# Nanobody design against the ribonuclease P protein component

The site on this target, the ribonuclease P protein component from Eubacteriales, poses a mixed chemical problem. Valines and tyrosines on its strands and a neighboring helix offer nonpolar surface, but among them lie serines, backbone polar groups and positively charged side chains. A binder has to cover the first kind of surface without stranding the second.

Target sequence: MKFTTSLKKNHEFKRVYTRGKSVASSHVVLYCLKNGYNANRLGITVGSKVGNAVIRNRVRRRLKEIYRISEDMFSKGWDLVLVSRVRAGEADFKEIRSDFLQVAAKLGLVKQPGLKKEC

Starting nanobody (VHH): QVKLQESGGGLVQPGESLTLSCAVSVRDFSRYFMGWYRQAPGKQREMVASIDPEDAASYLDSVKGRFTVSRDNTKNTVKLQMNSLKPEDTAIYYCNALLVGVRGSNEYWGQGTQVTVSS

Predicted structure:
């Protein structure tokens, strides 16, 4: 990761869930909240209904990797929470990645002109 | 327990309109991401429309401009207005409710309502 660290504390997640903007897709939900720093922070949530511990750890690793390979496209200054939906446990990597990029674009987190939706 | 009940499906001719409705039995309805999904025989279930807690809507590209999703937080209902229906819209339509929290996501499905578009 180049400019992103982890969200770790429960109150940081809760603040993003309650104050942030969000977009849902078939496999993931992405929350964002402006943080006032020249950096991003990323939290990942994988609920128990996604599967057993092996499946949940795989989904978590995939979500982290999808963000890591996309990090350079992101604007700085955001606290982000990436939440798996139940179907992410059985989805292909490219399906989850496609959903992630779509929801990030809809939230205006990608550094491309022409996107109208702001977070 | 969360219960979702769809209504408004049926058989129509191409170019006609239908309104689907979904009644949701919950107290905190305004916190849910609501969505309409459809599944045609032999195909995967796909997201047709979604509407977030802030009333922002998203659509499948092939239905943009023809379908409109809306929600009524006082009646705990979500509706899908389907105009200019085409045979390709033939499917079972499912209501979906998604609640995201600190422990992950909880997701609920209705039983579905059939929409058939034919001459």
């Amino acid at each position: 990761m180049k400019f992103t660290t982890s969200l770790k504390k429960n109150h940081e997640f809760k603040r993003v869930y309650t104050r942030g903007k969000s977009v849902a897709s078939s496999h993931v939900v992405l929350y964002c909240l402006k943080n006032g720093y020249n950096a991003n922070r990323l939290g990942i949530t994988v609920g128990s209904k996604v599967g057993n511990a092996v499946i949940r750890n795989r989904v978590r690793r995939r979500l982290k990797e999808i963000y890591r390979i996309s990090e350079d496209m992101f604007s700085k200054g955001w606290d982000l929470v990436l939440v798996s939906r139940v179907r992410a446990g059985e989805a292909d990597f490219k399906e989850i990645r496609s959903d992630f990029l779509q929801v990030a674009a809809k939230l205006g987190l990608v550094k491309q002109p022409g996107l109208k939706k702001e977070c | 327990q969360v219960k979702l009940q769809e209504s408004g499906g049926g058989l129509v001719q191409p170019g006609e309109s239908l309104t689907l409705s979904c009644a949701v039995s919950v107290r905190d309805f305004s916190r849910y991401f609501m969505g309409w999904y459809r599944q045609a025989p032999g195909k995967q279930r796909e997201m047709v429309a979604s509407i977030d807690p802030e009333d922002a809507a998203s659509y499948l590209d092939s239905v943009k401009g023809r379908f409109t999703v809306s929600r009524d937080n006082t009646k705990n209902t979500v509706k899908l207005q389907m105009n200019s229906l085409k045979p390709e819209d033939t499917a079972i339509y499912y209501c979906n409710a998604l609640l995201v929290g600190v422990r992950g996501s909880n997701e609920y499905w209705g039983q579905g309502t059939q929409v058939t578009v034919s001459s």

All structures and outcomes here are computed, and none has been confirmed by experiment. Residues are numbered sequentially along each chain, not by an antibody scheme.

In the starting model, the nanobody's F33 in CDR1 and V100 and V102 in CDR3 cover the nonpolar surface, while its Y37, N96, L98 and E107 surround target R85. Each variant is built on and compared with the baseline, the best design up to that point.

## V100I

V100I, in CDR3, gives a poorer predicted binder. The original valine nestles against target Y17, Y31 and V83. Isoleucine adds just one carbon, yet the variant cannot be placed reliably on the target, so there are no new contacts to explain the loss.

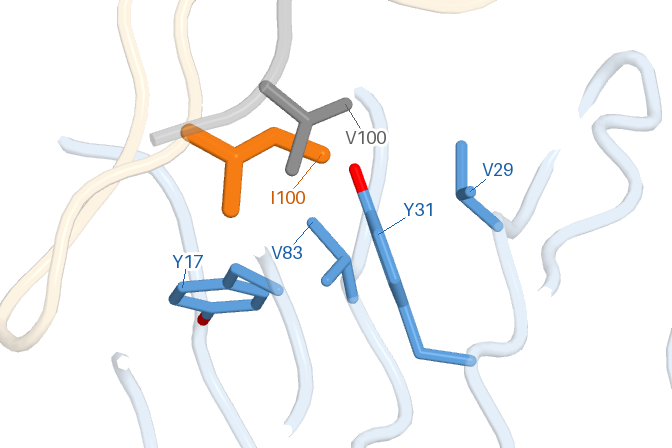
V100I is shown beside target Y17, V29, Y31 and V83, with the old side chain gray, the new one orange and target residues blue. The close-ups each come from a single predicted structure, whose polar contacts are dashed; some don't hold up in repeat predictions, and the text doesn't count them.

## S58G and V102I

With S58G in CDR2 and V102I in CDR3, the nanobody is a poorer predicted binder. In the baseline, S58 only grazes target K106, and V102 leans on target Y17. Glycine loosens the backbone and isoleucine adds bulk, but the variant's placement is uncertain and either could be responsible. The starting design remains the baseline.

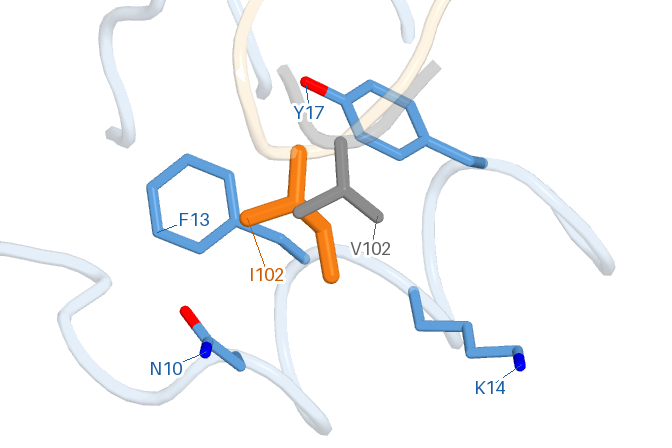
V102I is shown with target N10, F13, K14 and Y17.

## D52N

The CDR2 change D52N makes a far better predicted binder. The aspartate hardly reaches target S22, whereas the asparagine hydrogen-bonds to both its side chain and its backbone. Framework M47 also gains contact with target A24. An amide can donate as well as accept hydrogen bonds, which probably suits this serine better than a carboxylate that only accepts. D52N joins the baseline.

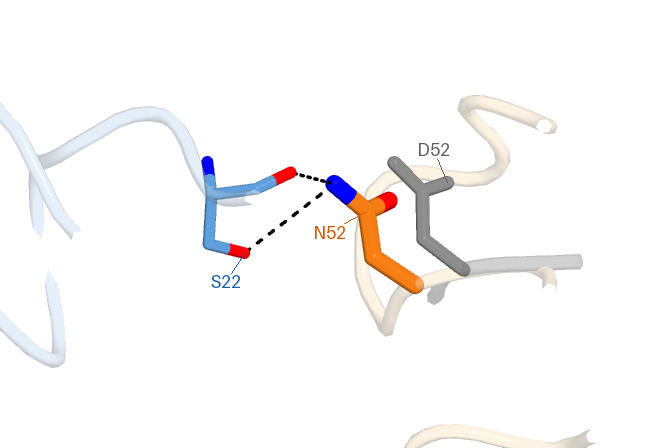
D52N is shown with target S22.

## S105G

Changing CDR3's S105 to glycine yields a far poorer predicted binder. The serine hydrogen-bonds to the backbone of target S84, while glycine keeps no stable contact. Farther away, N52 loses its bond to the target's S22 side chain, and M47 leaves target A24. Without a side chain here, the loop may be too loosely anchored to keep the rest of the interface seated.

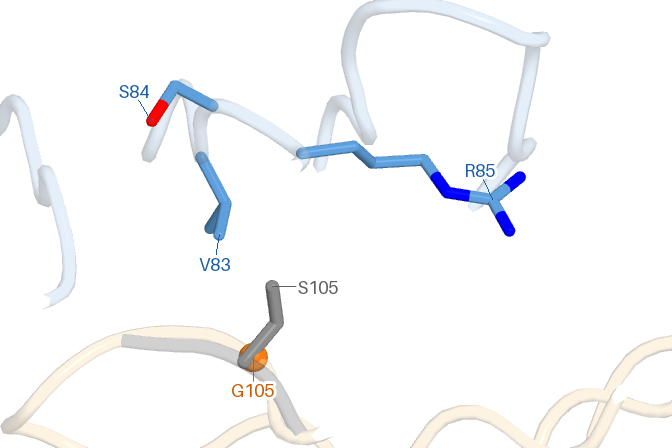
S105G is shown with target V83, S84 and R85.

## Y59F and N96R

Y59F in CDR2, combined with N96R in CDR3, is a far poorer predicted binder, and no dependable complex emerges. Baseline Y59 merely brushes target K106, while N96 hydrogen-bonds to target R85. Putting one arginine beside another could cause repulsion and crowding, though the loss of the tyrosine hydroxyl is not tested separately.

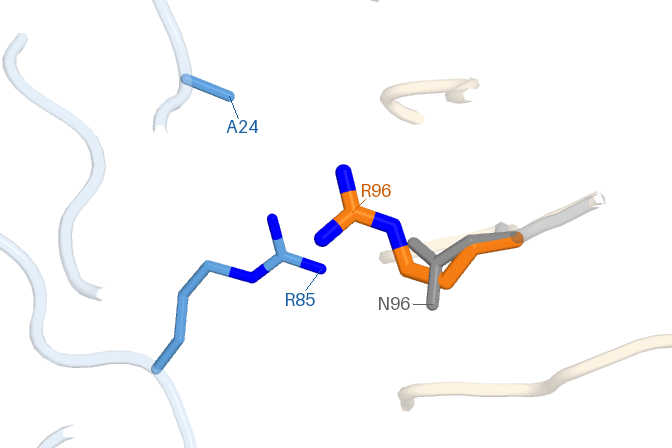
N96R is shown with target A24 and R85, with the variant laid onto the earlier design's pose.

## S58D and L98V

A poorer predicted binder results from S58D in CDR2 together with L98V in CDR3. In the baseline, S58 now hydrogen-bonds to target K106, and L98 lies against target R85. The variant docks differently: D58 meets target N10 and bonds to its backbone, and V98 rests on target K14 and T18. An aspartate might be expected to pair with the nearby lysine, but that reasoning holds only if the binder stays in place.

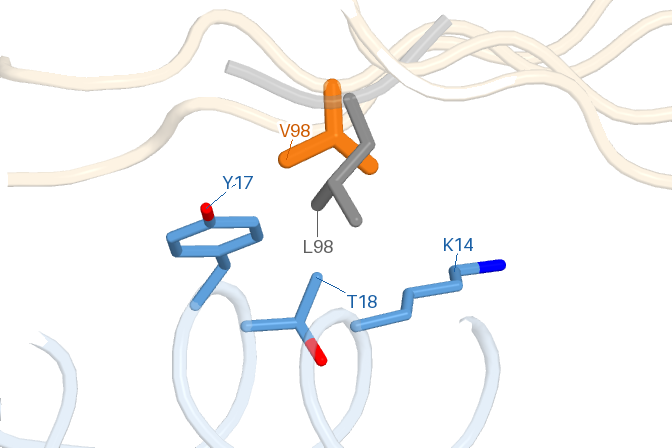
L98V is shown with target K14, Y17 and T18, with the old binder laid onto the new pose.

## F33Y and V100I

Pairing F33Y in CDR1 with V100I in CDR3 produces a far poorer predicted binder. F33 covers target S22, A24, V29 and Y31. Tyrosine adds hydrogen bonds to S22 and the A24 backbone but gives up Y31, while I100 adds target V29 to the valine's contacts.

Elsewhere, V102 slips from target Y17 to N10, and S58 and S105 lose their hydrogen bonds. The local gains seem to come at the expense of the wider fit, and neither change is carried forward.

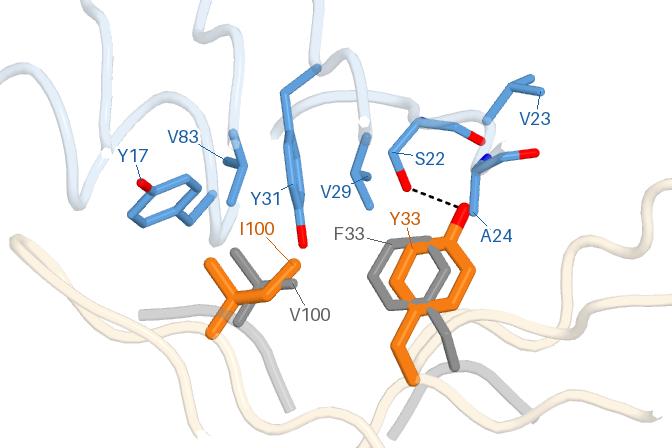
F33Y and V100I are shown with target Y17, S22, V23, A24, V29, Y31 and V83.

## V100I and S105I

Two CDR3 changes, V100I and S105I, together make a better predicted binder. I100 keeps target Y17, Y31 and V83 and again reaches V29. I105 trades the serine's bond to the target S84 backbone for packing against target T45 and V83. Hydrogen bonds from the nanobody's G101 to target Y17, and from its N106 to target K49, also disappear.

Broader nonpolar coverage around V83 plausibly outweighs those losses. Position 105 may thus need a side chain that engages the target, rather than a hydroxyl in particular. S105I is not tested alone, so the gain belongs to the pair, and both enter the baseline.

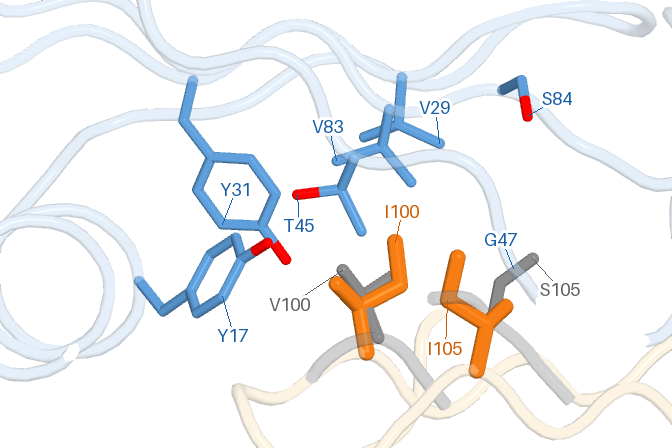
V100I and S105I are shown with target Y17, V29, Y31, T45, G47, V83 and S84.

## F33Y and Y59I

The variant carrying F33Y in CDR1 and Y59I in CDR2 is a poorer predicted binder. Y33 bonds to the backbone of target S22 and A24 and touches V23, but abandons the phenylalanine's contacts with V29 and Y31. I59 loses the backbone hydrogen bond that Y59 makes to target K106 in this baseline.

CDR3 picks up contacts with target Y17 and R85, but framework R45 comes close to the like-charged target R87. The ring's shift, the lost bond and the repulsion could each contribute.

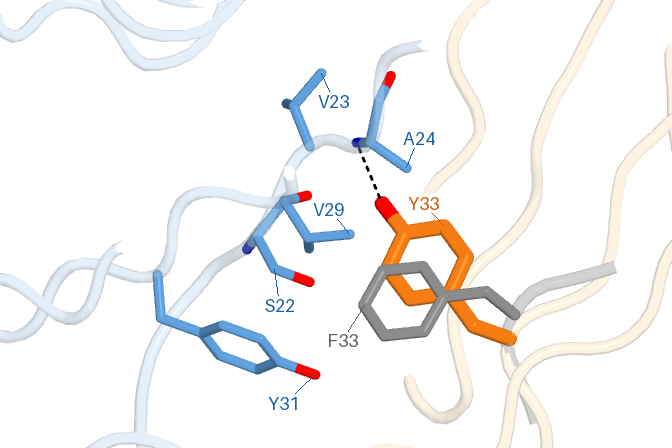
F33Y is shown with target S22, V23, A24, V29 and Y31.

## F33W and G101V

F33W in CDR1 plus G101V in CDR3 gives a far poorer predicted binder. Tryptophan covers target S22, V23, A24 and V29 and hydrogen-bonds to Y31. V101, like the glycine, makes only glancing contact.

Although E107 gains contact with target V86, N52 loses both bonds to target S22, and V102 moves from target Y17 to N10. The larger ring may displace N52, or the valine may restrict a loop that relies on glycine's flexibility.

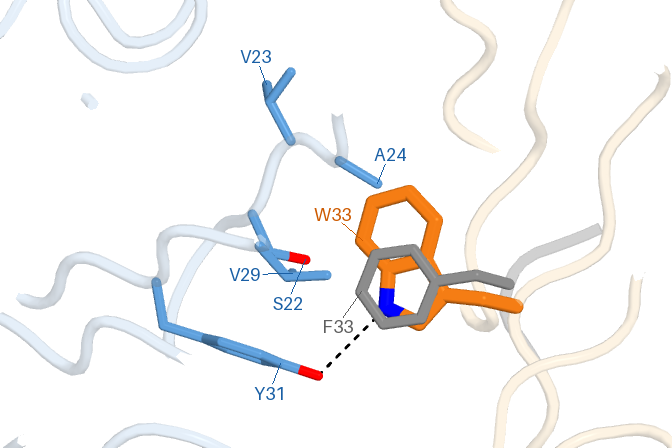
F33W is shown with target S22, V23, A24, V29 and Y31.

## N52T and I105W

With N52T in CDR2 and I105W in CDR3, the design becomes a far poorer predicted binder and has no trustworthy placement. Threonine may be too short to reproduce the asparagine's bonds to target S22, and tryptophan may not fit where isoleucine meets target T45 and V83. The two effects cannot be separated.

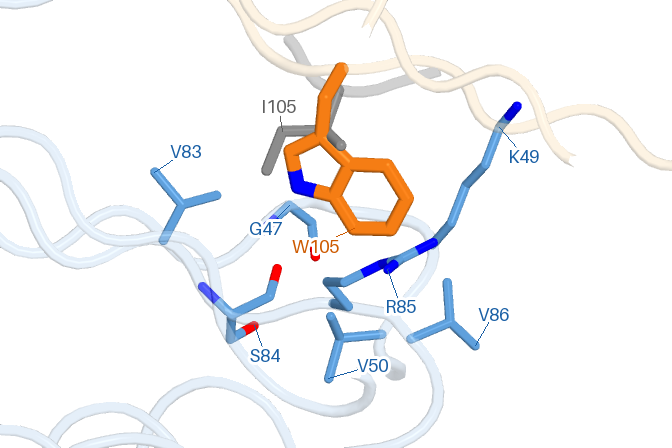
I105W is shown with target G47, K49, V50, V83, S84, R85 and V86.

## N96Y

On its own, N96Y in CDR3 makes a far poorer predicted binder. The asparagine's hydrogen bond to target R85 gives way to a faint contact from the tyrosine. New contacts from G101 to target Y17 and from I105 to R85 do not compensate. Taken with the earlier arginine variant, this suggests that the position suits a compact hydrogen-bond acceptor.

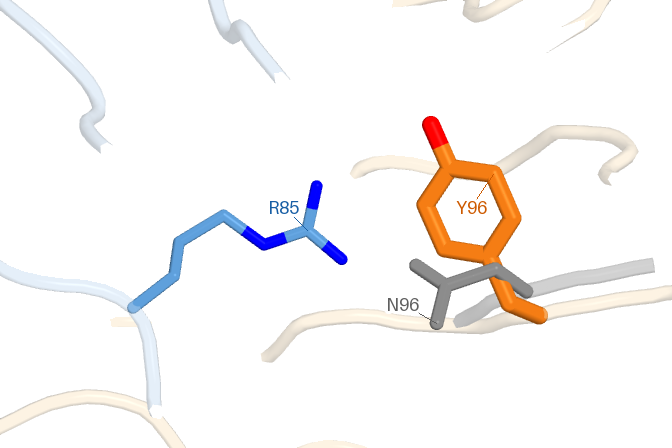
N96Y is shown with target R85.

## I100V and V102W

Reverting CDR3 position 100 with I100V, alongside V102W, leaves a poorer predicted binder. V100 no longer reaches target V29. Baseline V102 sits against F13, K14 and Y17 on the target's helix, whereas tryptophan packs only against N10 and is perhaps too large for the valine's niche. I105 extends to target V29 and R85, and N106 regains its bond to target K49, without making up the difference.

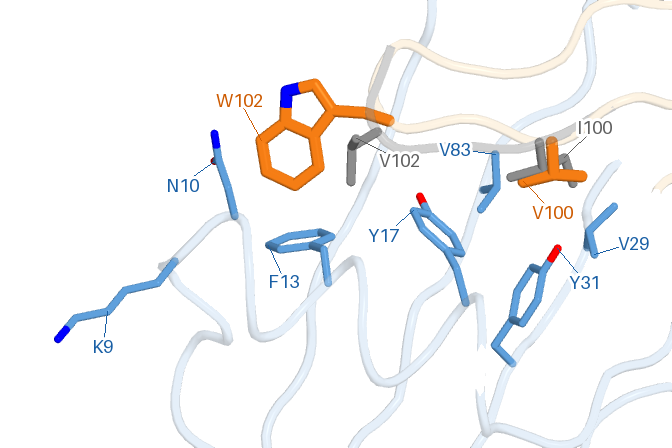
I100V and V102W are shown with target K9, N10, F13, Y17, V29, Y31 and V83.

## S58V

S58V, in CDR2, is about as good a predicted binder as the baseline. Serine and valine both rest against target K106, suggesting that the hydroxyl matters little in this setting. With no clear gain, the baseline keeps S58.

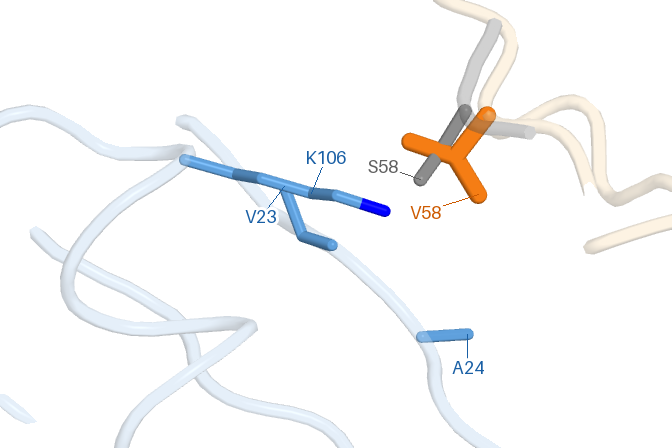
S58V is shown with target V23, A24 and K106.

## F33I and S50L

Combining F33I in CDR1 with S50L in CDR2 gives a far poorer predicted binder. Of the phenylalanine's target partners, isoleucine retains only A24. L50 packs against target A24 and S25, which the serine scarcely approached, but M47 loses those same residues and N52 loses its bond to the target's S22 side chain. The leucine appears to take over existing contacts while the ring's coverage goes unreplaced.

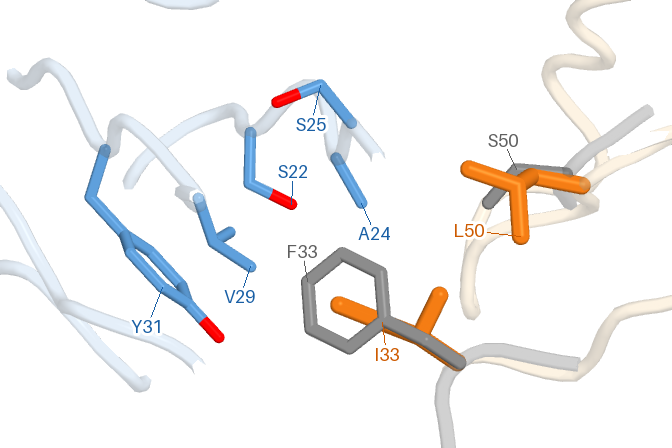
F33I and S50L are shown with target S22, A24, S25, V29 and Y31.

## F33L and I100F

F33L in CDR1 with I100F in CDR3 is a far poorer predicted binder whose position on the target is unresolved. In the baseline, F33 and I100 both touch target V29 and Y31. Moving the aromatic ring from one position to the other keeps the pair nonpolar, so shape is the likely problem.

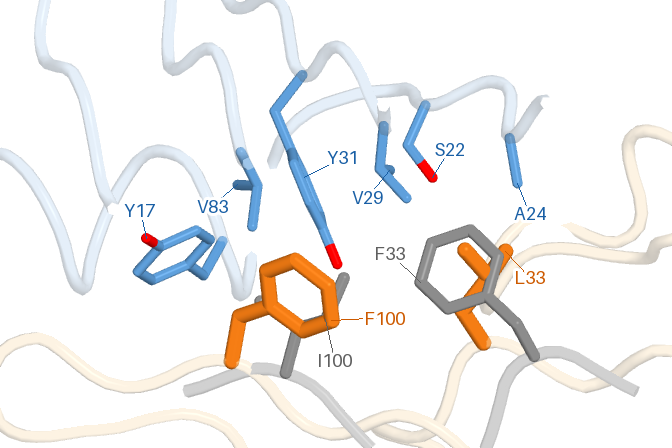
F33L and I100F are shown with target Y17, S22, A24, V29, Y31 and V83.

## The resulting design

The best design carries D52N, V100I and S105I. It is a far better predicted binder than the starting nanobody, and its interface is modelled with confidence.

Final sequence: QVKLQESGGGLVQPGESLTLSCAVSVRDFSRYFMGWYRQAPGKQREMVASINPEDAASYLDSVKGRFTVSRDNTKNTVKLQMNSLKPEDTAIYYCNALLIGVRGINEYWGQGTQVTVSS

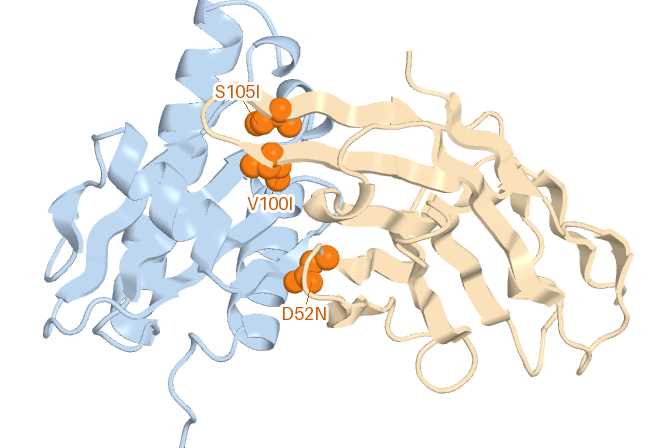
The whole final complex is shown with the target pale blue, the binder pale orange and the side chains that differ from the start as orange spheres.

## What this target wants

The predictions favor a closely fitted nonpolar core. The nanobody's F33 covers target A24, V29 and Y31, its I100 and I105 work as a pair around target V83, and its V102 rests on the helix bearing target Y17. Every variant that replaces F33 fares worse, though each also carries a second change.

Around that core, the predictions favor specific polar partners: asparagine at binder position 52 for target S22, and N96 for target R85, supported by Y37, L98 and a salt bridge from E107. Binder position 58 accepts serine or valine.

They argue against glycine at binder position 105, bulky residues at 96 and, less certainly, large aromatics at 100, 102 and 105. New hydrogen bonds are best judged across the whole interface, since several variants gain them locally while losing contacts elsewhere.